# Design review: a minibinder against a bacterial GAF domain-containing protein

The target is a GAF domain-containing protein from bacteria.

Target sequence: MLPWLGDQLQCDRVFLYVRSPDTQRGRVPFCWVRRPEMPKIYDPDWKYEPADLPQRDPMFAAALKAQPSLFIEDVETANPRQVNRDFEQQNFSHRALIHGHLCIERKLWGVLQPCVFDHPRQWSQRDRHLIEQVVGWLAPLTREYVDCYAPQPEHC

Starting binder: MRLPEDEIQARLGPMFNKQWNAANALEAEYESDSGMTLEEYERRSAELDAGFLAAVRPFLKRARS

The predicted pose of the binder on its target:
Amino acid sequence: MLPWLGDQLQCDRVFLYVRSPDTQRGRVPFCWVRRPEMPKIYDPDWKYEPADLPQRDPMFAAALKAQPSLFIEDVETANPRQVNRDFEQQNFSHRALIHGHLCIERKLWGVLQPCVFDHPRQWSQRDRHLIEQVVGWLAPLTREYVDCYAPQPEHC
Amino acid sequence: MRLPEDEIQARLGPMFNKQWNAANALEAEYESDSGMTLEEYERRSAELDAGFLAAVRPFLKRARS
């Protein structure tokens, strides 16, 4: 599905972060890039989210609050209350992105992130509608994935 | 038996495309002069989404240990 979404959006990279809202562990099991030399975001290990991540990443904080998906046309000129430019440049290298929030009953199960590397991108009404539909369809699938693949805590 | 992650993505792509096209067709019908109420649109949209989830879920659940 990620290559399909990349074609629909005509973007450079799409990755899917999945997480448990109960344990705050996640991984990046899926990443597609348009060209093989583009930087992949792929992390096969389930890791606990740093406790200060929402403070460093305002988009992730918005996702945790189950706010609507974010459509960022330019990281370099975005509202600093919405986007931490240095965090995005250091960790993702993207110039424009969609921060798609995979929420069920106000709990966050993942973040879908299409992006463009080299330039700002205006996200059209069609792009926005596509993403709102896709996050709705993907959210229950992402919960099923986490339920099936996440490690069980050994220490309770 | 678990499908490789690349195989999962390859199988899901056409299913998402089909769902996207069906959702657009339903929305276009609602926005036309069809007489469809908001309630009927929401009911048919929920049916599309339920069918999509039912088609996809078996590929994910068979890997559950």

All structures here are computed, so every effect on binding is a prediction and none is a measurement.

## 1. Gly13→Val and Gln19→Trp

In the binder's first helix, Gly13 grazes target Met1 and Trp4, while Gln19 rests against target Trp137. With both mutations, the modelled interface deteriorates, and the starting binder remains the working design.

The variant has no reliable placement on the target, so its contacts cannot be read. Either larger side chain might crowd the target's tryptophans, but their effects are not separated.

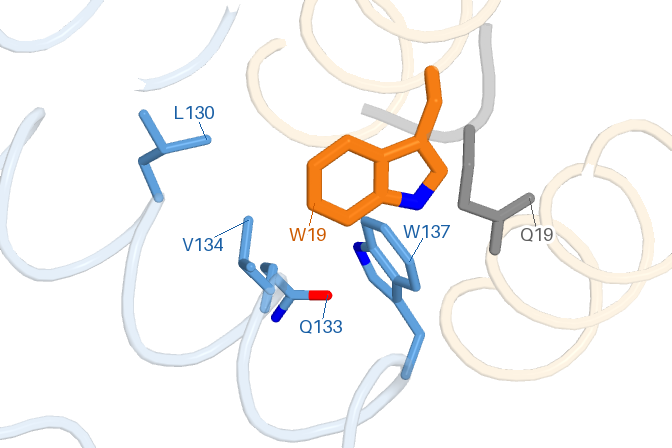
Gln19→Trp near target Leu130, Gln133, Val134 and Trp137, with the old side chain gray, the new one orange and target residues blue. In every panel, a dashed line is a polar contact in that particular model; some don't hold up in repeat predictions, and the text doesn't count them.

## 2. Asn21→Gln

Binder Asn21, in the first helix, has no consistent contact with the target. Lengthening it leaves the modelled interface about the same, and the mutation is not kept.

Gln21 finds no partner either, which probably explains the result. Elsewhere, the backbone of binder Ala63 gains a hydrogen bond to target Tyr149, without evident benefit.

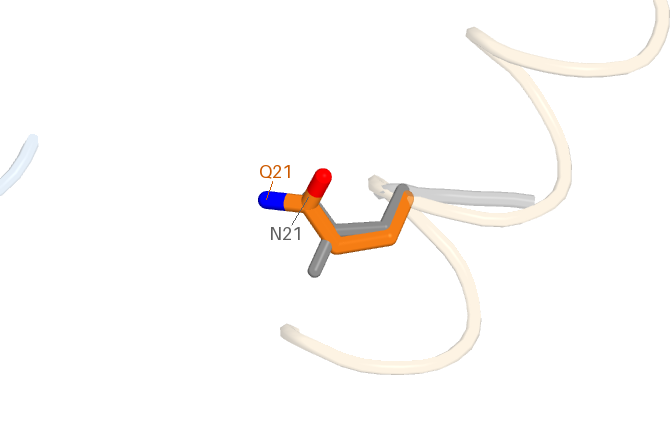
Asn21→Gln, with no target residue near enough to draw.

## 3. Asn24→Met

A turn further along, binder Asn24 brushes target His129. The modelled interface holds level with methionine, so the working design keeps asparagine.

Binder Met24 and Glu27 now both pack against that histidine. Extra contact at this edge of the site seems to be worth little.

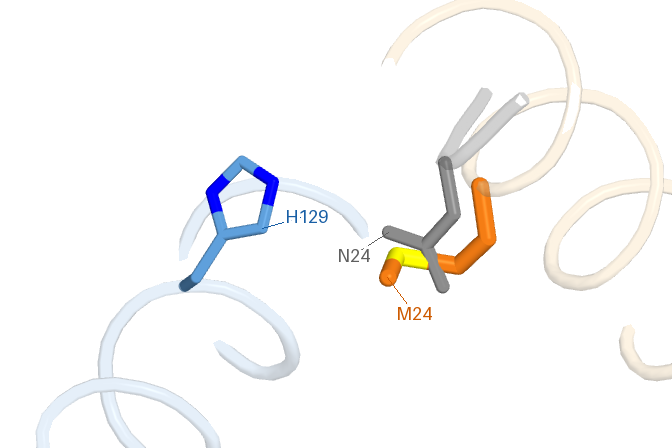
Asn24→Met beside target His129.

## 4. Glu5→Tyr and Trp20→Tyr

Binder Glu5 forms a salt bridge with target Arg27 and leans on Phe30. Binder Trp20, also in the first helix, sits among target Trp4, His129, Leu130, Gln133 and Trp137. The pair makes no clear difference to the modelled interface and is set aside.

Tyr5 keeps the Phe30 contact and trades the salt bridge for a hydrogen bond to the backbone of target Cys31. Tyr20 retains every partner except His129, while binder Phe16 and Phe52 lose target Leu141. A smaller aromatic ring may suffice at position 20, though the mutations could also offset each other.

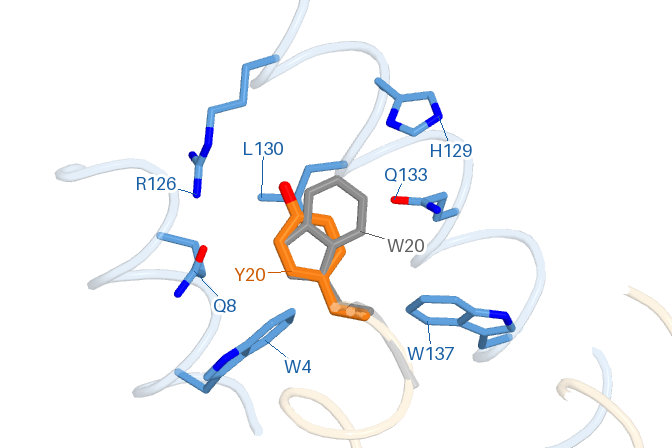
Trp20→Tyr among target Trp4, Gln8, Arg126, His129, Leu130, Gln133 and Trp137.

## 5. Glu5→Gly and Gln19→Ser

This variant trims binder Glu5, which meets target Arg27 and Phe30, and binder Gln19, which lies against target Trp137. The modelled interface deteriorates, and both mutations are dropped.

No dependable bound arrangement emerges. Lost side-chain contacts could be responsible, as could glycine loosening the first helix, but neither mutation is tested alone.

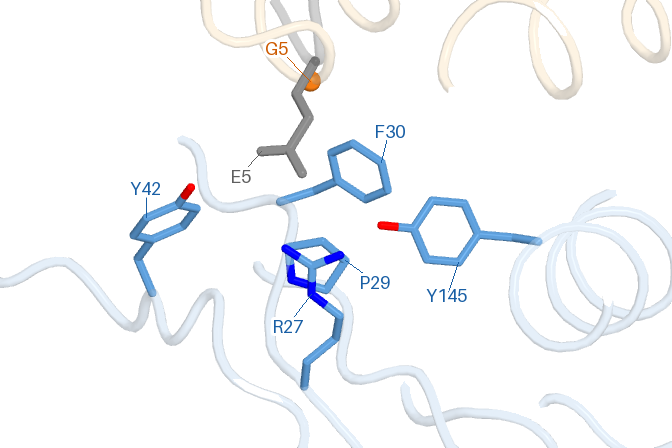
Glu5→Gly with target Arg27, Pro29, Phe30, Tyr42 and Tyr145.

## 6. Glu27→Leu

Late in the first helix, binder Glu27 hydrogen-bonds to target His129. With leucine there, the modelled interface is essentially unchanged, and glutamate stays.

Leu27 cannot form that bond and only skims the histidine. The bond therefore appears to contribute little, as is common where water competes for polar groups.

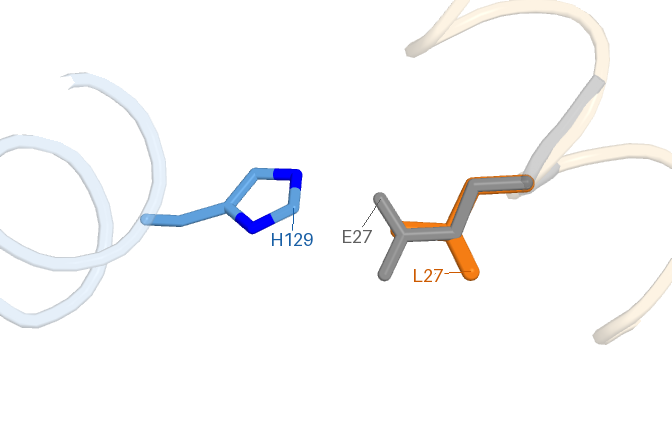
Glu27→Leu next to target His129.

## 7. Ala23→Lys

Binder Ala23 sets its methyl group against target Trp137 from the first helix. The modelled interface improves with lysine, and Ala23→Lys enters the working design.

Lys23 itself makes only glancing contact with target Gln133 and Trp137. Around it, binder Trp20 gains target Arg126 and loses Trp137, binder Leu53 gains Trp137, and binder Phe16 and Phe52 lose target Leu141. The benefit may come from a small resettling of both helices, since the lysine's own contacts hardly explain it.

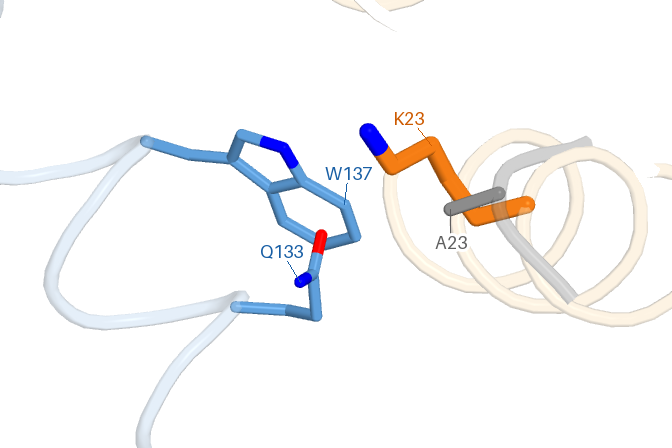
Ala23→Lys beside target Gln133 and Trp137.

## 8. Glu27→Leu and Ala50→Glu

Binder Glu27 still bonds to target His129, whereas Ala50, in the binder's second helix, has no regular partner. Changing both neither improves nor worsens the modelled interface appreciably, so neither is retained.

Leu27 again grazes the histidine, and Glu50 stays clear of the target. Both positions look tolerant of these changes in charge.

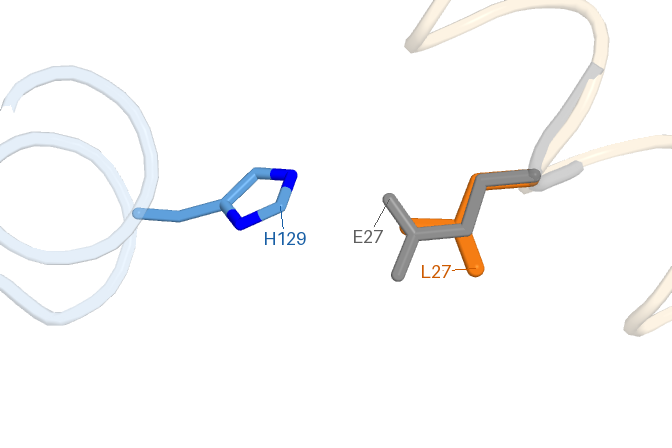
Glu27→Leu and target His129.

## 9. Ala10→Leu

Binder Ala10 lies in the first helix and makes no lasting contact with the target. When it becomes leucine, the modelled interface deteriorates, and alanine is kept.

Leu10 does not engage the target either, so the contacts offer no explanation. An effect of the added bulk on the binder's own fold is one possibility.

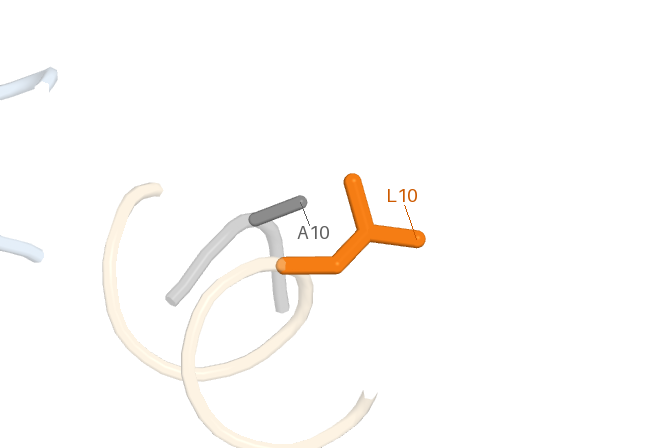
Ala10→Leu, with no target residue within drawing distance.

## 10. Glu5→Asp and Glu27→Ile

In the working design, Glu5 touches only target Phe30, and Glu27 bonds to target His129. The modelled interface comes out much the same, and the variant is not adopted.

Asp5 forms a salt bridge with target Arg27, packs against Phe30 and Tyr145, and hydrogen-bonds to the latter. Ile27 has only faint contact with His129. Binder Arg2 and Leu3 pick up target Tyr149, but binder Trp20 loses target Arg126 and binder Leu53 loses target Trp137. Gains at one end may be cancelled by losses elsewhere.

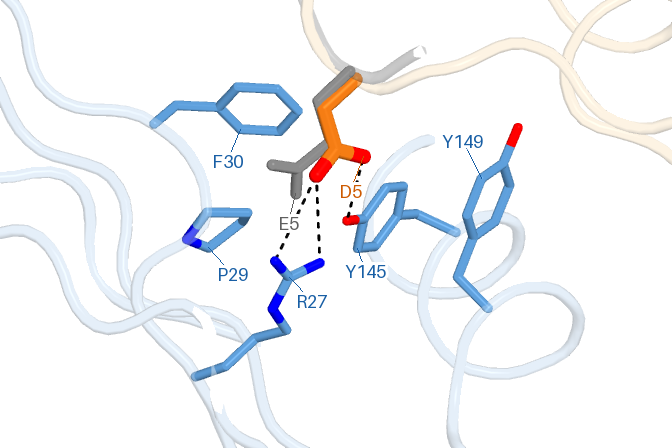
Glu5→Asp with target Arg27, Pro29, Phe30, Tyr145 and Tyr149, the old binder superimposed on the new pose.

## 11. Glu27→Leu

Binder Glu27, the hydrogen-bond partner of target His129, is now replaced alone in the design carrying Lys23. No real change in the modelled interface follows, and the working design stands.

Leu27 just reaches the histidine. This suggests that Ala50→Glu is not masking a substantial effect in variant 8.

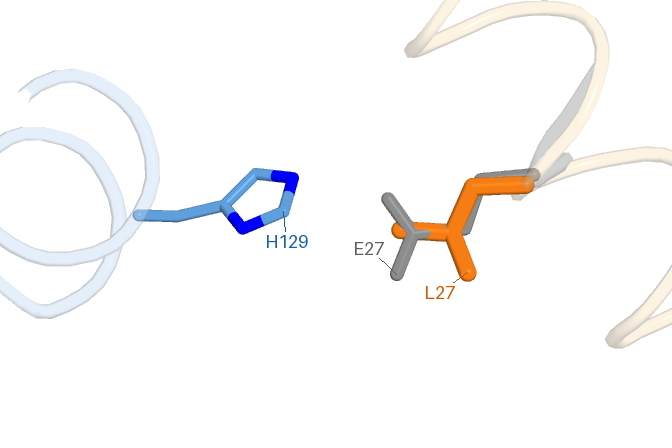
Glu27→Leu shown with target His129.

## 12. Leu53→Met and Ala63→Met

In the binder's second helix, Leu53 covers target Trp137, Pro140 and Leu141, while Ala63 lightly touches target Tyr149. The two methionines leave the modelled interface on a par with that of the working design and are not carried forward.

Met53 keeps Pro140 and Leu141 but gives up Trp137. Met63 packs against target Phe30 and Tyr145, and its backbone bonds to Tyr149, which binder Ser65 also meets. Added peripheral contact again brings no net gain, perhaps because some central packing is lost.

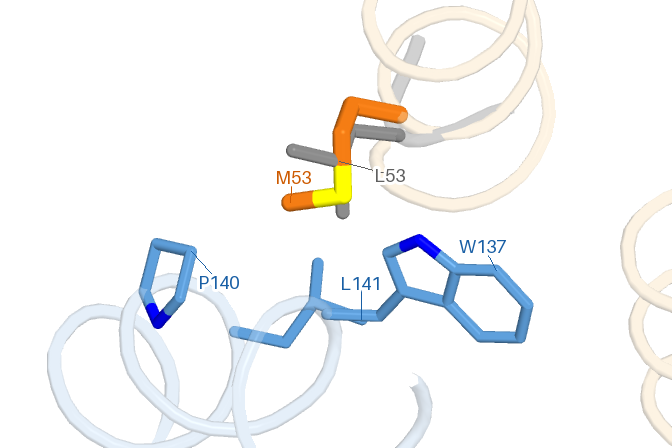
Leu53→Met against target Trp137, Pro140 and Leu141.

## 13. Leu12→Ile and Leu60→Glu

Binder Leu12 rests on target Met1 from the first helix, and binder Leu60 on target Leu141 from the second. Here the modelled interface deteriorates, so both leucines remain.

The new residues keep those partners, but Glu60 sits near the like charge of target Glu144, and binder Gln9 loses its backbone-to-backbone hydrogen bond with Met1. A carboxylate beside a leucine and another acid is a plausible cause, although Ile12 may contribute.

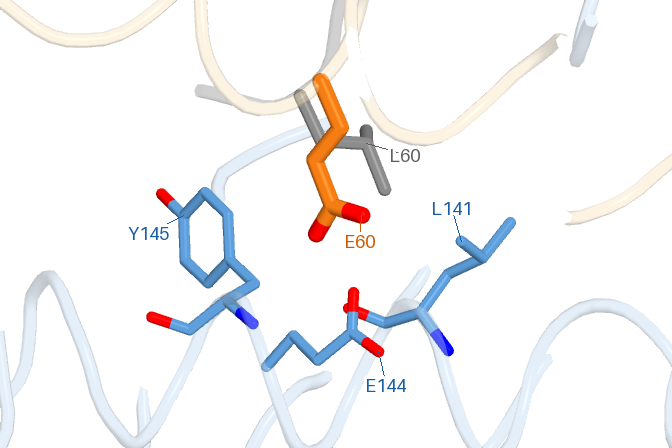
Leu60→Glu near target Leu141, Glu144 and Tyr145.

## 14. Pro58→Ala and Arg62→Ala

Both residues lie late in the binder's second helix, where Pro58 has no stable target contact and Arg62 grazes target Tyr149. The modelled interface improves greatly, and both alanines join Lys23 in the working design.

Neither alanine engages the target, and binder Leu60 even loses its contact with target Leu141, so direct contacts do not account for the gain. Proline interrupts helical hydrogen bonding whereas alanine favors it, and a more regular helix may present the binding face better. Removing the arginine could also matter, so the credit belongs to the pair.

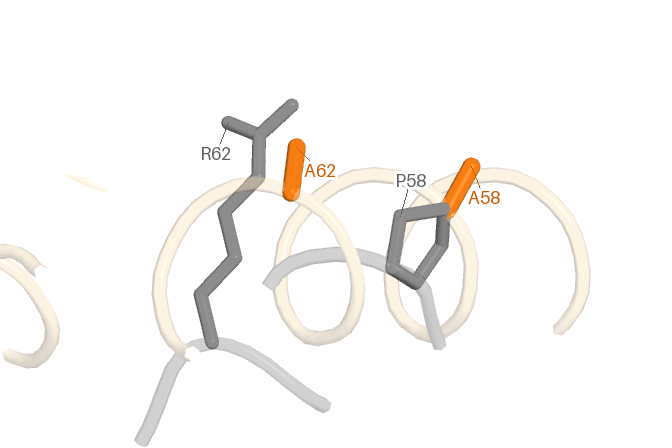
Pro58→Ala and Arg62→Ala, with the old binder overlaid on the new pose and no target residue close enough to show.

## 15. Asp33→Gly

Binder Asp33 sits in the loop between the helices, without a regular target partner. The modelled interface is indifferent to glycine here, and aspartate stays.

Gly33 also remains out of contact, so the lost charge and added flexibility probably have little bearing on the binding face.

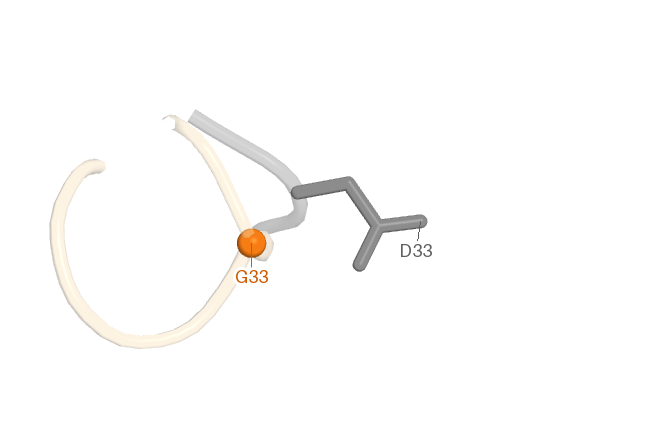
Asp33→Gly, with no target residue nearby to draw.

## 16. Leu53→Met and Arg57→Ser

Binder Leu53 lies across target Trp137, Pro140 and Leu141. One turn on, binder Arg57 packs against target Glu144 and forms a salt bridge with it. With both replaced, the modelled interface deteriorates, and the variant is discarded.

Met53 preserves the leucine's partners, but Ser57 scarcely reaches Leu141 or Glu144. A more flexible side chain next to a weakened polar contact may loosen this stretch of helix, though this variant cannot apportion the loss.

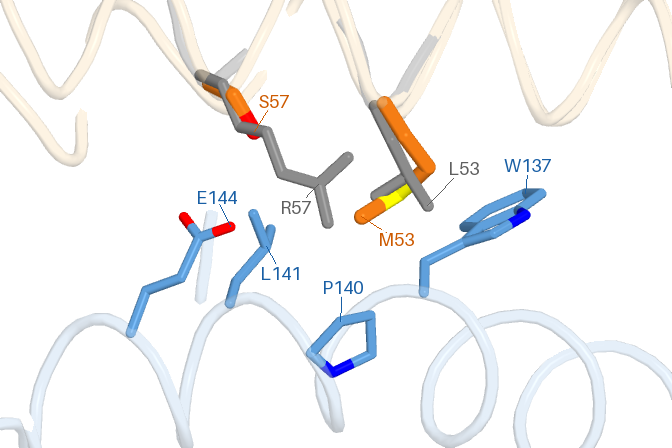
Leu53→Met and Arg57→Ser facing target Trp137, Pro140, Leu141 and Glu144.

## 17. Glu27→Leu

With Ala58 and Ala62 in place, binder Glu27 continues to hydrogen-bond to target His129. Leucine once more leaves the modelled interface about where it is and is not kept.

As before, Leu27 only brushes the histidine. The same result in successive working designs argues that this bond is dispensable.

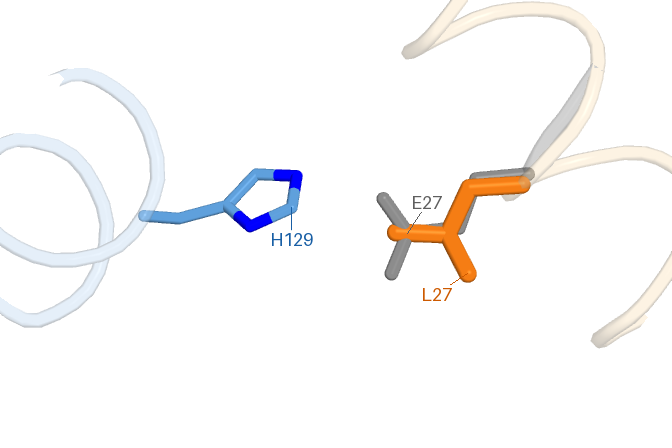
Glu27→Leu alongside target His129.

## 18. Phe16→Tyr and Leu53→Glu

Binder Phe16 nestles among target Met1, Trp4, Trp137 and Leu138, and binder Leu53 meets target Trp137, Pro140 and Leu141. The modelled interface deteriorates under these mutations, and neither is adopted.

Tyr16 loses Leu138, while Glu53 retains only Pro140. Both bring polar groups to a largely nonpolar surface, where shedding water is likely to cost more than it returns. Either or both could be responsible.

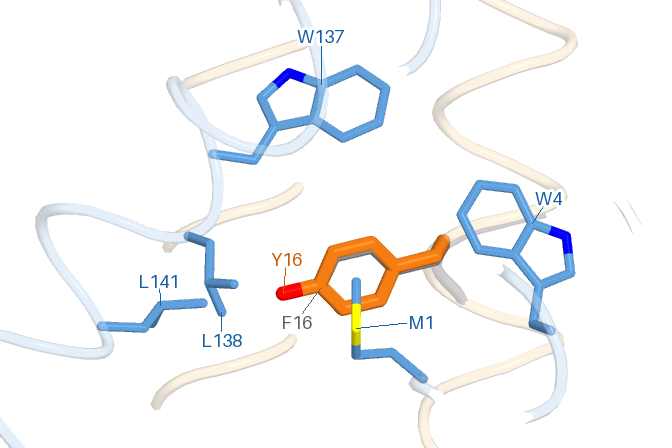
Phe16→Tyr among target Met1, Trp4, Trp137, Leu138 and Leu141.

## 19. Arg57→Ser

Binder Arg57, salt-bridged to target Glu144, is changed this time with Leu53 intact. The modelled interface holds steady, and the working design keeps arginine.

Ser57 hydrogen-bonds to Glu144, which may compensate for the salt bridge. The loss in variant 16 therefore seems to arise from Met53 or from the combination.

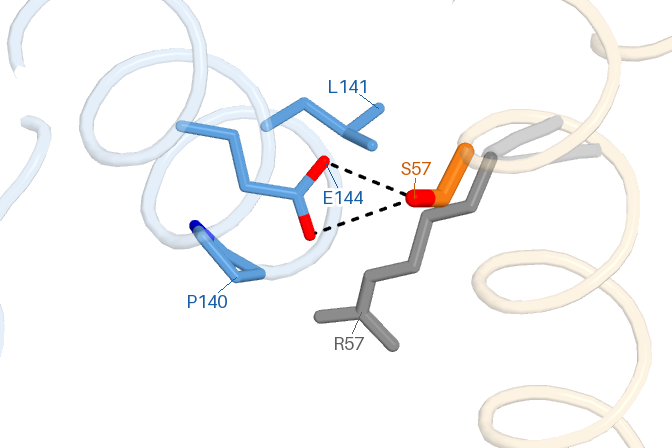
Arg57→Ser with target Pro140, Leu141 and Glu144.

## The final design and what the target wants

The best design carries Ala23→Lys, Pro58→Ala and Arg62→Ala. Its modelled interface improves greatly on the starting one and is predicted with confidence.

Final binder: MRLPEDEIQARLGPMFNKQWNAKNALEAEYESDSGMTLEEYERRSAELDAGFLAAVRAFLKAARS

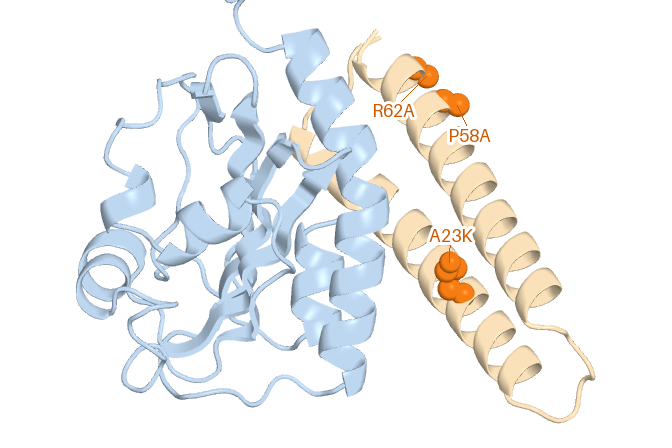
The final complex, with the target pale blue, the binder pale orange and the side chains that differ from the start as orange spheres.

The predictions favor a helical binder that covers the nonpolar surface around target Trp4, Trp137 and Leu141. Aromatic binder residues Phe16, Trp20 and Phe52 and aliphatic Leu53 and Val56 supply that cover. Polar side chains border it: binder Gln9 hydrogen-bonds to the backbone of target Met1 and Leu2, binder Asn17 to target Trp4, and binder Asp49 to target Trp137. Positions 9, 17, 49, 52 and 56 are never mutated, so their roles rest on the structures alone.

At binder position 23, the predictions prefer lysine to alanine. In the final model it hydrogen-bonds to target Gln133 and lies against Trp137, as binder Gln19 and Trp20 also do against that tryptophan. The largest predicted gain comes from alanines at binder positions 58 and 62 together, plausibly through a more regular helix. With Leu53 present, position 57 accepts arginine or serine as a partner for target Glu144, while the changes tried at binder positions 21, 24, 27 and 33 offer no clear advantage.

The models disfavor leucine at binder position 10. On the evidence of paired mutations only, they also discourage added polarity at 16 and 53, an acid at 60 near target Glu144, added bulk at 13 and 19, trimming 5 and 19, and combining Met53 with Ser57. Overall, they favor keeping the nonpolar center intact and supporting its helices over collecting more contacts at the rim.